# Designing a nanobody against a crAss001_48 related protein

The target is a crAss001_48 related protein from Aeromonas salmonicida.

Target sequence: MSDQHIERMRKEHAELCDRLSKLNAFITTDTFGNLAIDEQNRMKRQLVAMREYADMLEARLAAVEEFRAA

Starting nanobody, numbered sequentially along the chain: QVKLEESGGGLVQAGGSLRLSCAASERIVNLMDAAWFRQAPGAEREFVAVISSNGRRTYYADSVKGRFTISRDNAKVTVYLQMNNLKREDTAVYFCAVIWNWFAAADPEKYDYWGQGTQVTVSS

Computed backbone of the complex, before any changes:
């Protein structure tokens, strides 16, 4: 895997983590709590899906970099 | 609002053991990586250990490797630090914290939520 490809994947992962942080922050607001219950549930499911995607990017990055936990 | 509450600190003799707990108020913490930091008086906050959201990856500071074990129980939304063979140098306030980005885990400025801390004092 090329260095350019690795760098794009690192950037994608970092941006996804930032979106996770922002979506979670919104979910903790009163504004979120006032949304229709079905929309609340969809956004919570969206958060889970984004976490799963981030997990896959982390696994792919770990495969091409020395795994620091090893 | 996510709240993290540490417990299990106290006074212990050198060579002893303690288990710290960090209970989270919201299940969202199960999706985040979790870490322990510590701060001795007059020192900067020091990274101790981190565990991934699914529990499969851990990383330890060299000063604690082999003596401390980080773990989590997502059913209880709780993160643990088992501290064995404690030394006077381990005396500090211990903080739990949670982060989204595994690769930023050593940077305390990147963490989303922090606990209030629990005191660990190791006497000789």
């Amino acid at each position: 895997m090329s260095d350019q490809h690795i760098e794009r994947m690192r950037k994608e992962h970092a941006e996804l983590c930032d979106r996770l942080s922002k979506l979670n922050a919104f979910i903790t607001t009163d504004t979120f709590g006032n949304l229709a219950i079905d929309e609340q549930n969809r956004m919570k499911r969206q958060l889970v899906a984004m976490r799963e995607y981030a997990d896959m990017l982390e696994a792919r990055l770990a495969a091409v970099e020395e795994f620091r936990a090893a | 609002q996510v709240k993290l509450e540490e417990s299990g600190g106290g006074l212990v003799q050198a060579g002893g053991s303690l288990r710290l707990s960090c209970a989270a108020s919201e299940r969202i913490v199960n999706l985040m990586d979790a870490a322990w930091f510590r701060q001795a008086p007059g020192a900067e906050r020091e990274f101790v250990a981190v565990i991934s959201s699914n529990g499969r990856r851990t990383y330890y500071a060299d000063s604690v490797k082999g003596r401390f074990t980080i773990s989590r129980d997502n059913a209880k939304v709780t993160v643990y630090l088992q501290m064995n063979n404690l030394k006077r140098e381990d005396t500090a306030v211990y903080f739990c914290a949670v982060i989204w980005n595994w690769f930023a885990a050593a940077d305390p400025e990147k963490y989303d939520y922090w606990g209030q801390g629990t005191q660990v004092t190791v006497s000789s």

Every structure and every claim about binding here comes from computational prediction, not from measurement.

## Contacts from the three CDR loops

The first design makes the substitution F103G in the binder's CDR3, where the phenylalanine lies against the target's H13, E58 and L61. It is predicted to bind more weakly than the starting nanobody, which remains the incumbent. Glycine only grazes target F67. The likely cost is the loss of a ring that spans residues from two helices, and glycine may also loosen the loop.

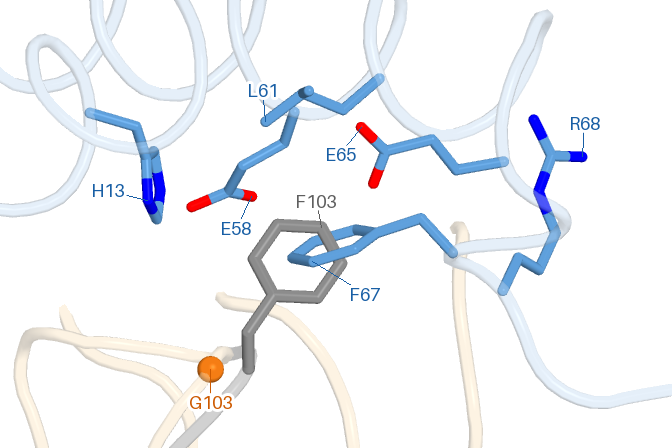
F103G is shown near target H13, E58, L61 and F67, with the old side chain in gray, the new one in orange and target residues in blue. These views use one predicted model apiece and draw its polar contacts as dashes; the discussion ignores those that don't recur across predictions.

The next design pairs two CDR1 substitutions, I28N and D33N. I28 rests on target L47, while D33 sits near the similarly charged target E58. The pair is predicted to bind more tightly and becomes the incumbent. N28 keeps the L47 contact and adds a hydrogen bond to target N24, as binder Y113 loses its own bond to that residue. N33 just brushes target R51. Relief of charge repulsion and the new hydrogen bond are both plausible causes, and this design cannot separate them.

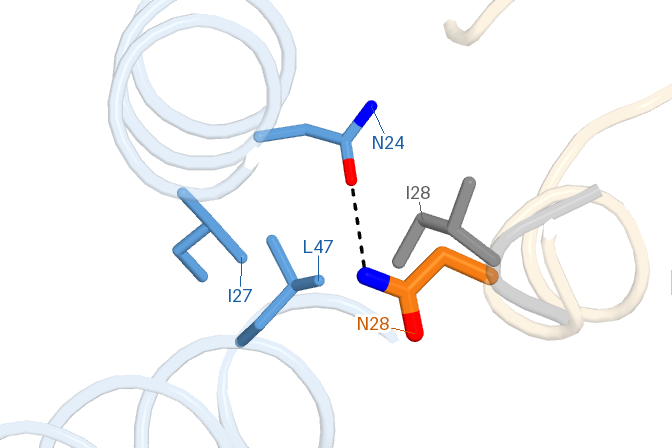
I28N is shown with target N24, I27 and L47.

In CDR3, N101D replaces an asparagine that leans on target C17. Predicted binding is essentially unchanged, so the incumbent stays. D101 still meets C17, although binder N28 slips off target L47. Aspartate has nearly the shape of asparagine, which suggests that this site tolerates a charge if the size is preserved.

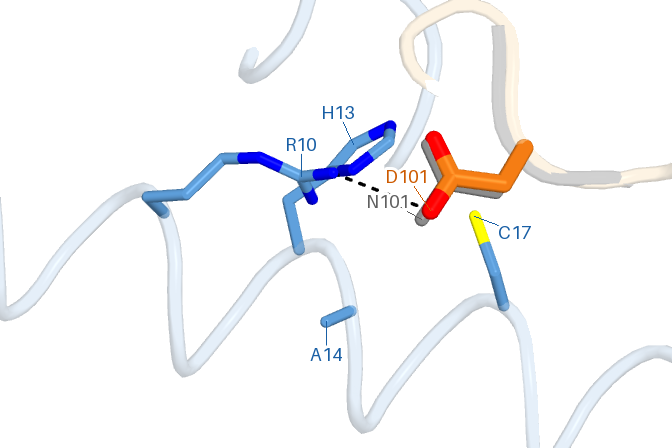
N101D is shown with target R10, H13, A14 and C17.

R57K alters the CDR2 residue that forms a salt bridge with target E58. This design is predicted to bind more tightly and takes over as the incumbent. Lysine keeps the salt bridge, and binder W100 gains a contact with target L47. The slimmer side chain may let the loops settle differently, but the contacts at position 57 do not themselves explain the gain.

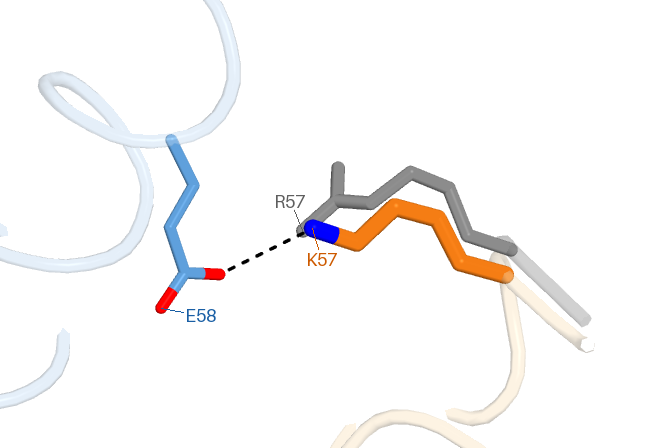
R57K is shown with target E58.

Back in CDR1, L31I changes a leucine that nestles against target L47, V48 and R51 and makes a backbone hydrogen bond to R51. The design is predicted to bind much more weakly and is set aside. I31 retains L47 and R51 but loses V48 and the hydrogen bond, and binder N28 leaves L47. Isoleucine is as hydrophobic as leucine but branches closer to the backbone, so a poor fit of shape is the likely problem.

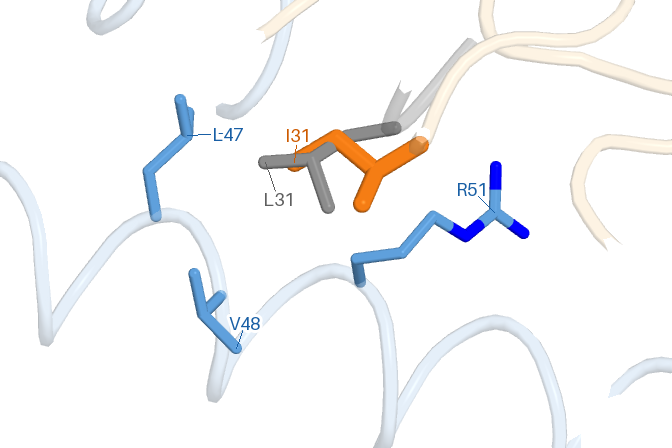
L31I is shown with target L47, V48 and R51.

## CDR3 from W100 onward

W100Q replaces a tryptophan that covers target C17, L20, S21, N24 and L47 and has a backbone hydrogen bond with target R51. The design is predicted to bind about as tightly as the incumbent, which is kept. Q100 holds on to C17, L20, S21 and the backbone bond, and adds a side-chain hydrogen bond to R51. In the binder's CDR1, N28 trades L47 for further contact with N24, E26 reaches target T28, and L31 loses its backbone bond to R51. The new interactions may offset the lost aromatic surface.

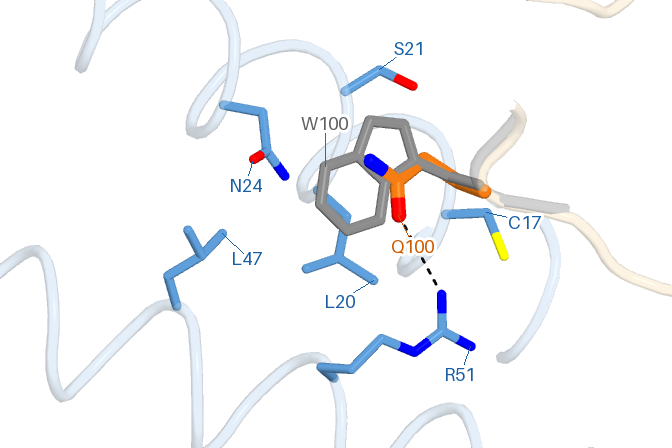
W100Q is shown with target C17, L20, S21, N24, L47 and R51.

W102F and F103L then shrink two neighboring side chains. W102 only skims target H13 and E58, whereas F103 lies firmly against both and against L61. Together they are predicted to bind more weakly, and neither is carried forward. F102 barely reaches E58, L103 keeps H13 and E58 but misses L61, and binder W100 loses target C17. Reduced coverage of the helices is a reasonable explanation, though this pair alone cannot show which substitution matters.

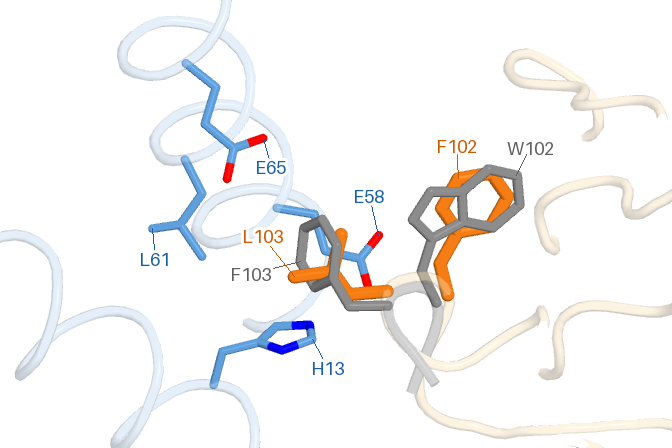
W102F and F103L are shown with target H13, E58, L61 and E65.

N101I puts a branched hydrophobic residue in place of the asparagine beside target C17. This design is predicted to bind much more weakly than the incumbent. I101 touches target H13 as well as C17, binder Y59 and W102 gain target F67, and binder A106 gains target A69. Meanwhile, W100 comes off C17. Extra contacts need not mean a better fit: the isoleucine may be pushing CDR3 out of its preferred position.

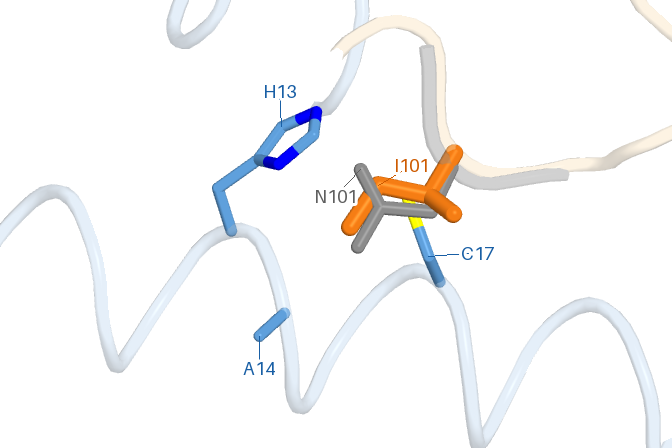
N101I is shown with target H13, A14 and C17.

F103L now appears alone, again replacing the ring that spans target H13, E58 and L61. It is predicted to bind more weakly, so the incumbent stands. Leucine retains only H13, while binder W102 moves against E58 and W100 loses target C17. F103L could therefore account for the earlier paired result without any effect from W102F. Hydrophobicity alone seems insufficient here without the breadth of the ring.

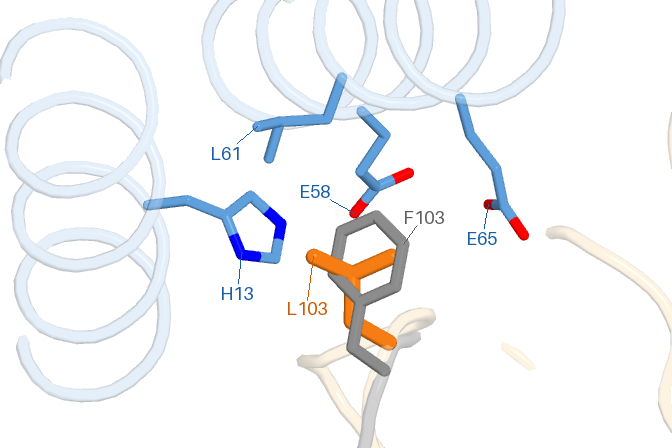
F103L is shown with target H13, E58, L61 and E65.

The following design combines W102Y with D112S. W102 has only glancing contact with target H13 and E58, and D112 forms a hydrogen bond with target S21. The combination is predicted to bind more weakly and is dropped. Y102 rests on target F67, while S112 hardly reaches S21. Binder L31 also loses target V48, and W100 loses target L47. Serine may be too short to keep the hydrogen bond, but the tyrosine could share the blame.

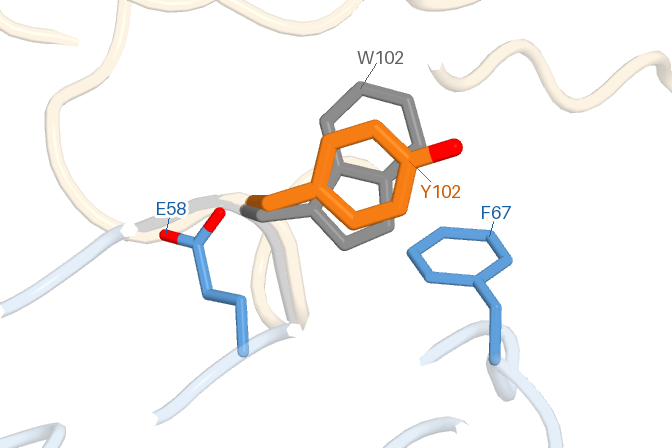
W102Y is shown with target E58 and F67.

W100I and W102N remove both tryptophans from this stretch, the first spread across the target from C17 to N24 and L47, the second lightly touching target H13 and E58. The design is predicted to bind much more weakly, leaving the incumbent in place. No reliable bound arrangement emerges, so there are no new contacts to interpret. Losing both rings may cost too much surface or change the loop's shape, but neither substitution can be singled out.

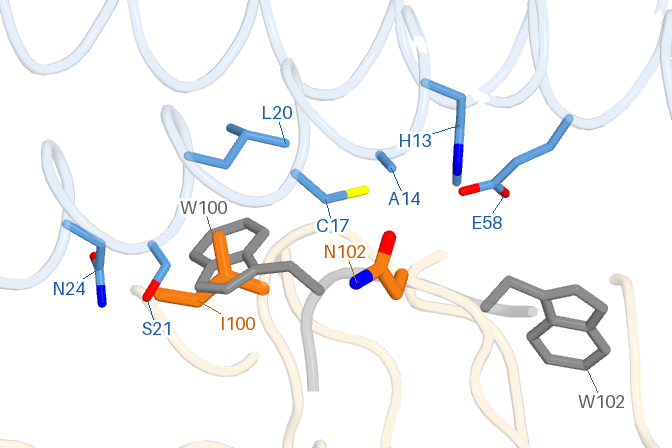
W100I and W102N, laid onto the incumbent's pose, are shown with target H13, A14, C17, L20, S21, N24 and E58.

With N101F, an aromatic ring replaces the asparagine next to target C17. This design is predicted to bind far more weakly and is not retained. F101 spreads over target H13, A14 and C17, and binder W102 gains target E58, but W100 is again displaced from C17. Since aspartate is tolerated while isoleucine and phenylalanine are not, position 101 appears to need a small polar residue, perhaps to preserve the shape of the loop.

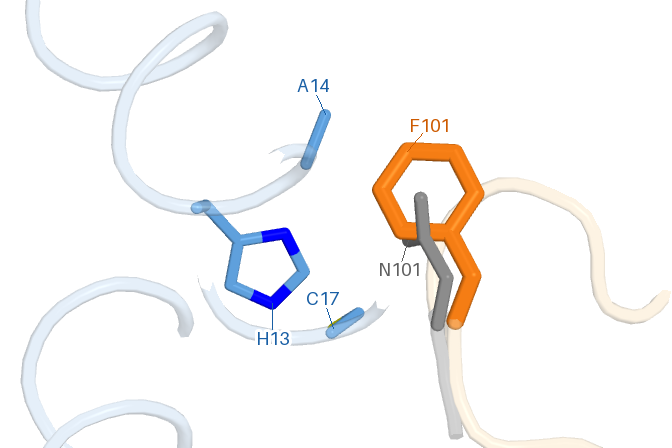
N101F is shown with target H13, A14 and C17.

## CDR2 and the loops on either side

S53N lengthens a CDR2 serine that only just reaches target R51 and D55. Predicted binding is about level with the incumbent's, and the serine stays. N53 settles against R51 but makes no hydrogen bond to D55. There is evidently room for a larger side chain, although this added contact seems to contribute little.

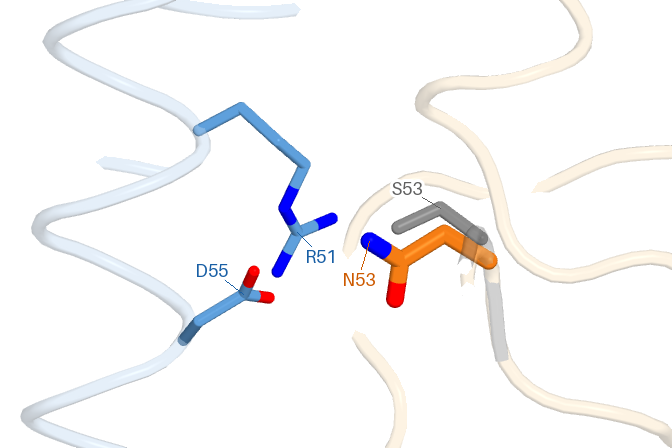
S53N is shown with target R51 and D55.

K57R and F103A come together next. K57 makes the salt bridge with target E58, and F103 covers target H13, E58 and L61. The pair is predicted to bind much more weakly and is discarded. R57 preserves the salt bridge, but A103 scarcely contacts H13. Binder N28 loses target L47, and W100 loses target C17. Both substitutions probably contribute, since one reverses an earlier gain and the other removes the ring at 103.

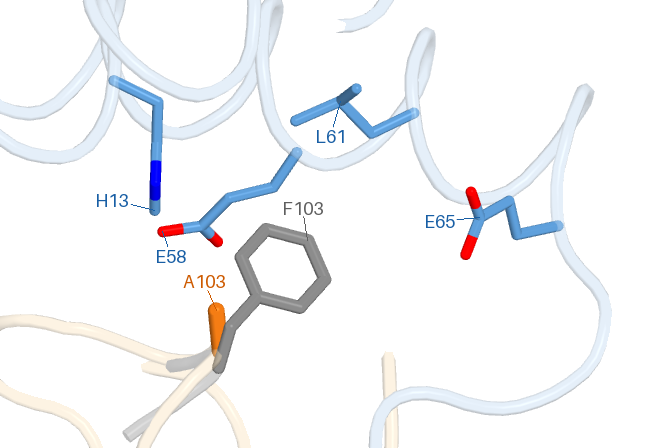
F103A is shown with target H13, E58, L61 and E65.

Another design joins L31I to D112Y, changing the leucine against target L47, V48 and R51 and the aspartate bonded to target S21. It is predicted to bind much more weakly than the incumbent. I31 again lacks V48 and the backbone bond to R51, and Y112 finds no stable partner. Binder N28 shifts from L47 toward target N24, W102 gains target E58, and W100 loses target C17 and L47. L31I alone already gives a large predicted loss, so little can be concluded about the tyrosine.

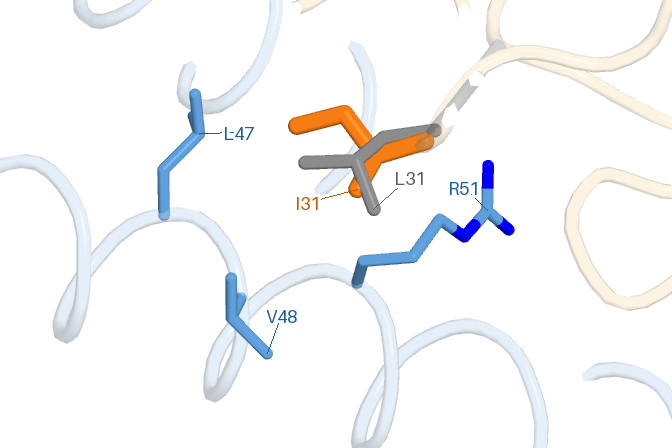
L31I is shown with target L47, V48 and R51.

N101D returns alongside F103V, altering the residue on target C17 and the ring across target H13, E58 and L61. This pair is predicted to bind far more weakly, and the incumbent holds. D101 keeps C17, but V103 reaches only H13. Binder W102 gains E58, and L31 loses target V48. Because N101D is neutral by itself, the short, branched valine is the likelier cause, though it is not tested alone.

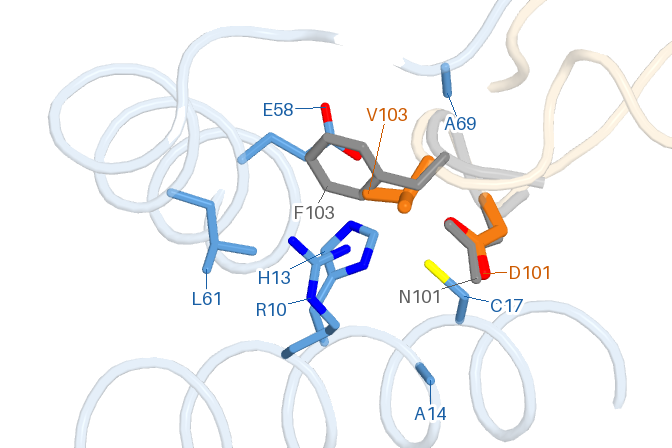
N101D and F103V are shown with target H13, C17, E58 and L61.

S53H revisits the serine at the fringe of target R51 and D55. The design is predicted to bind more tightly and becomes the incumbent. H53 lies against both residues and forms a hydrogen bond with D55. Its ring offers a flat surface and a polar nitrogen, and engaging D55 plausibly explains its advantage over asparagine. The gain comes even though binder L31 loses target V48 and W100 loses its backbone bond to R51, so neither contact appears indispensable.

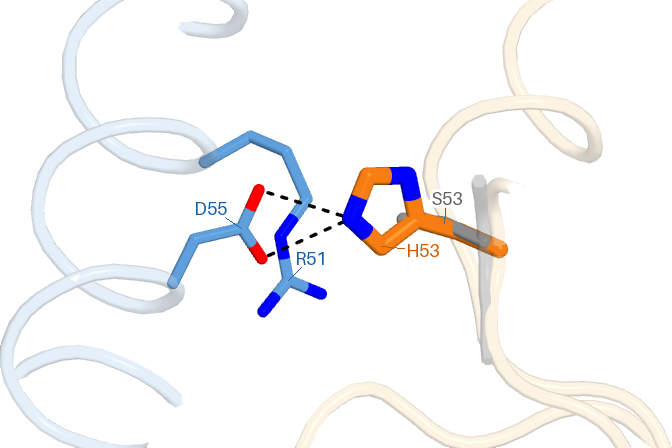
S53H is shown with target R51 and D55.

M32D in CDR1 is paired with D112N in CDR3. M32 lightly touches target N24, and D112 holds the hydrogen bond to target S21. The design is predicted to bind much more weakly, so neither substitution is kept. D32 forms a salt bridge with target R51, and binder Q1 gains a backbone hydrogen bond to target T28. However, N112 barely meets S21, binder N28 loses its bond to N24, and both N28 and L31 leave target L47. The salt bridge may pull CDR1 out of place, but that effect cannot be separated from the change at 112.

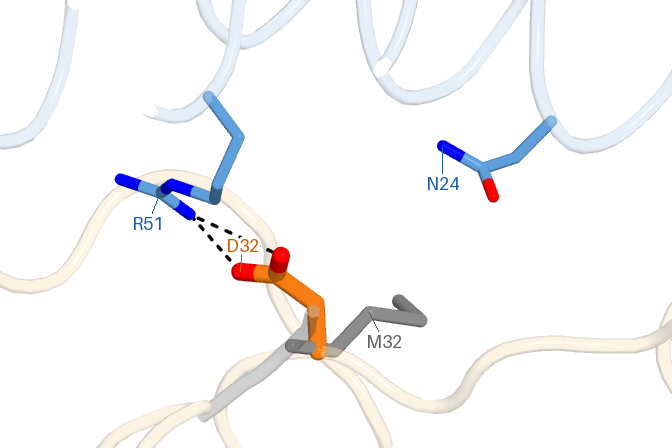
M32D is shown with target N24 and R51.

## The whole interface

The best design overall carries I28N, D33N, S53H and R57K. It is predicted to bind much more tightly than the starting nanobody, with a confidently modelled interface.

Final sequence: QVKLEESGGGLVQAGGSLRLSCAASERNVNLMNAAWFRQAPGAEREFVAVISHNGRKTYYADSVKGRFTISRDNAKVTVYLQMNNLKREDTAVYFCAVIWNWFAAADPEKYDYWGQGTQVTVSS

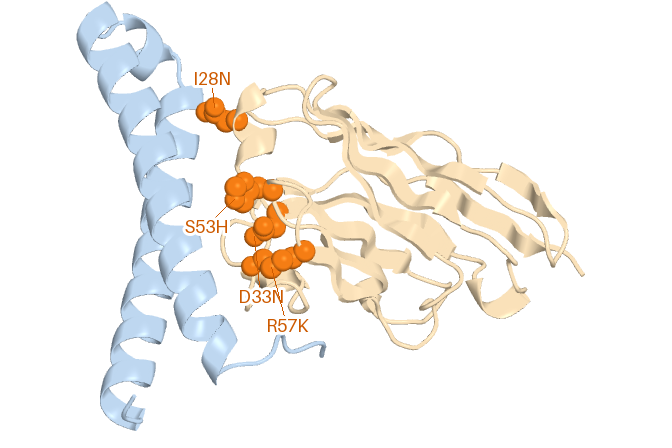
The final complex is shown with the target in pale blue, the binder in pale orange and the side chains that differ from the start as orange spheres.

## What this target wants from a binder

The predictions favor a broad aromatic ring at binder position 103, spanning target H13, E58 and L61, and leucine at 31, against target L47 and R51. W100 covers the helix from C17 to N24, although glutamine can stand in for it. Position 101 suits a small polar side chain beside target C17.

Around these, the predictions favor histidine at 53 to engage target R51 and D55, and lysine at 57 to pair with target E58. Asparagines at 28 and 33 are favored as a pair, providing a hydrogen bond to target N24 and removing a negative charge near E58. Keeping W102 and D112 is prudent, though neither is changed in isolation. Binder V50, Y59, W102, A105 and A106 also meet the target's tail at F67, A69 and A70, but the importance of that patch is not established.

The predictions argue against smaller side chains at 103, isoleucine at 31, bulky hydrophobic residues at 101, and combining W100I with W102N. They also give no reason to pursue an extra contact or salt bridge when it comes with neighboring residues losing their hold on the target's helices.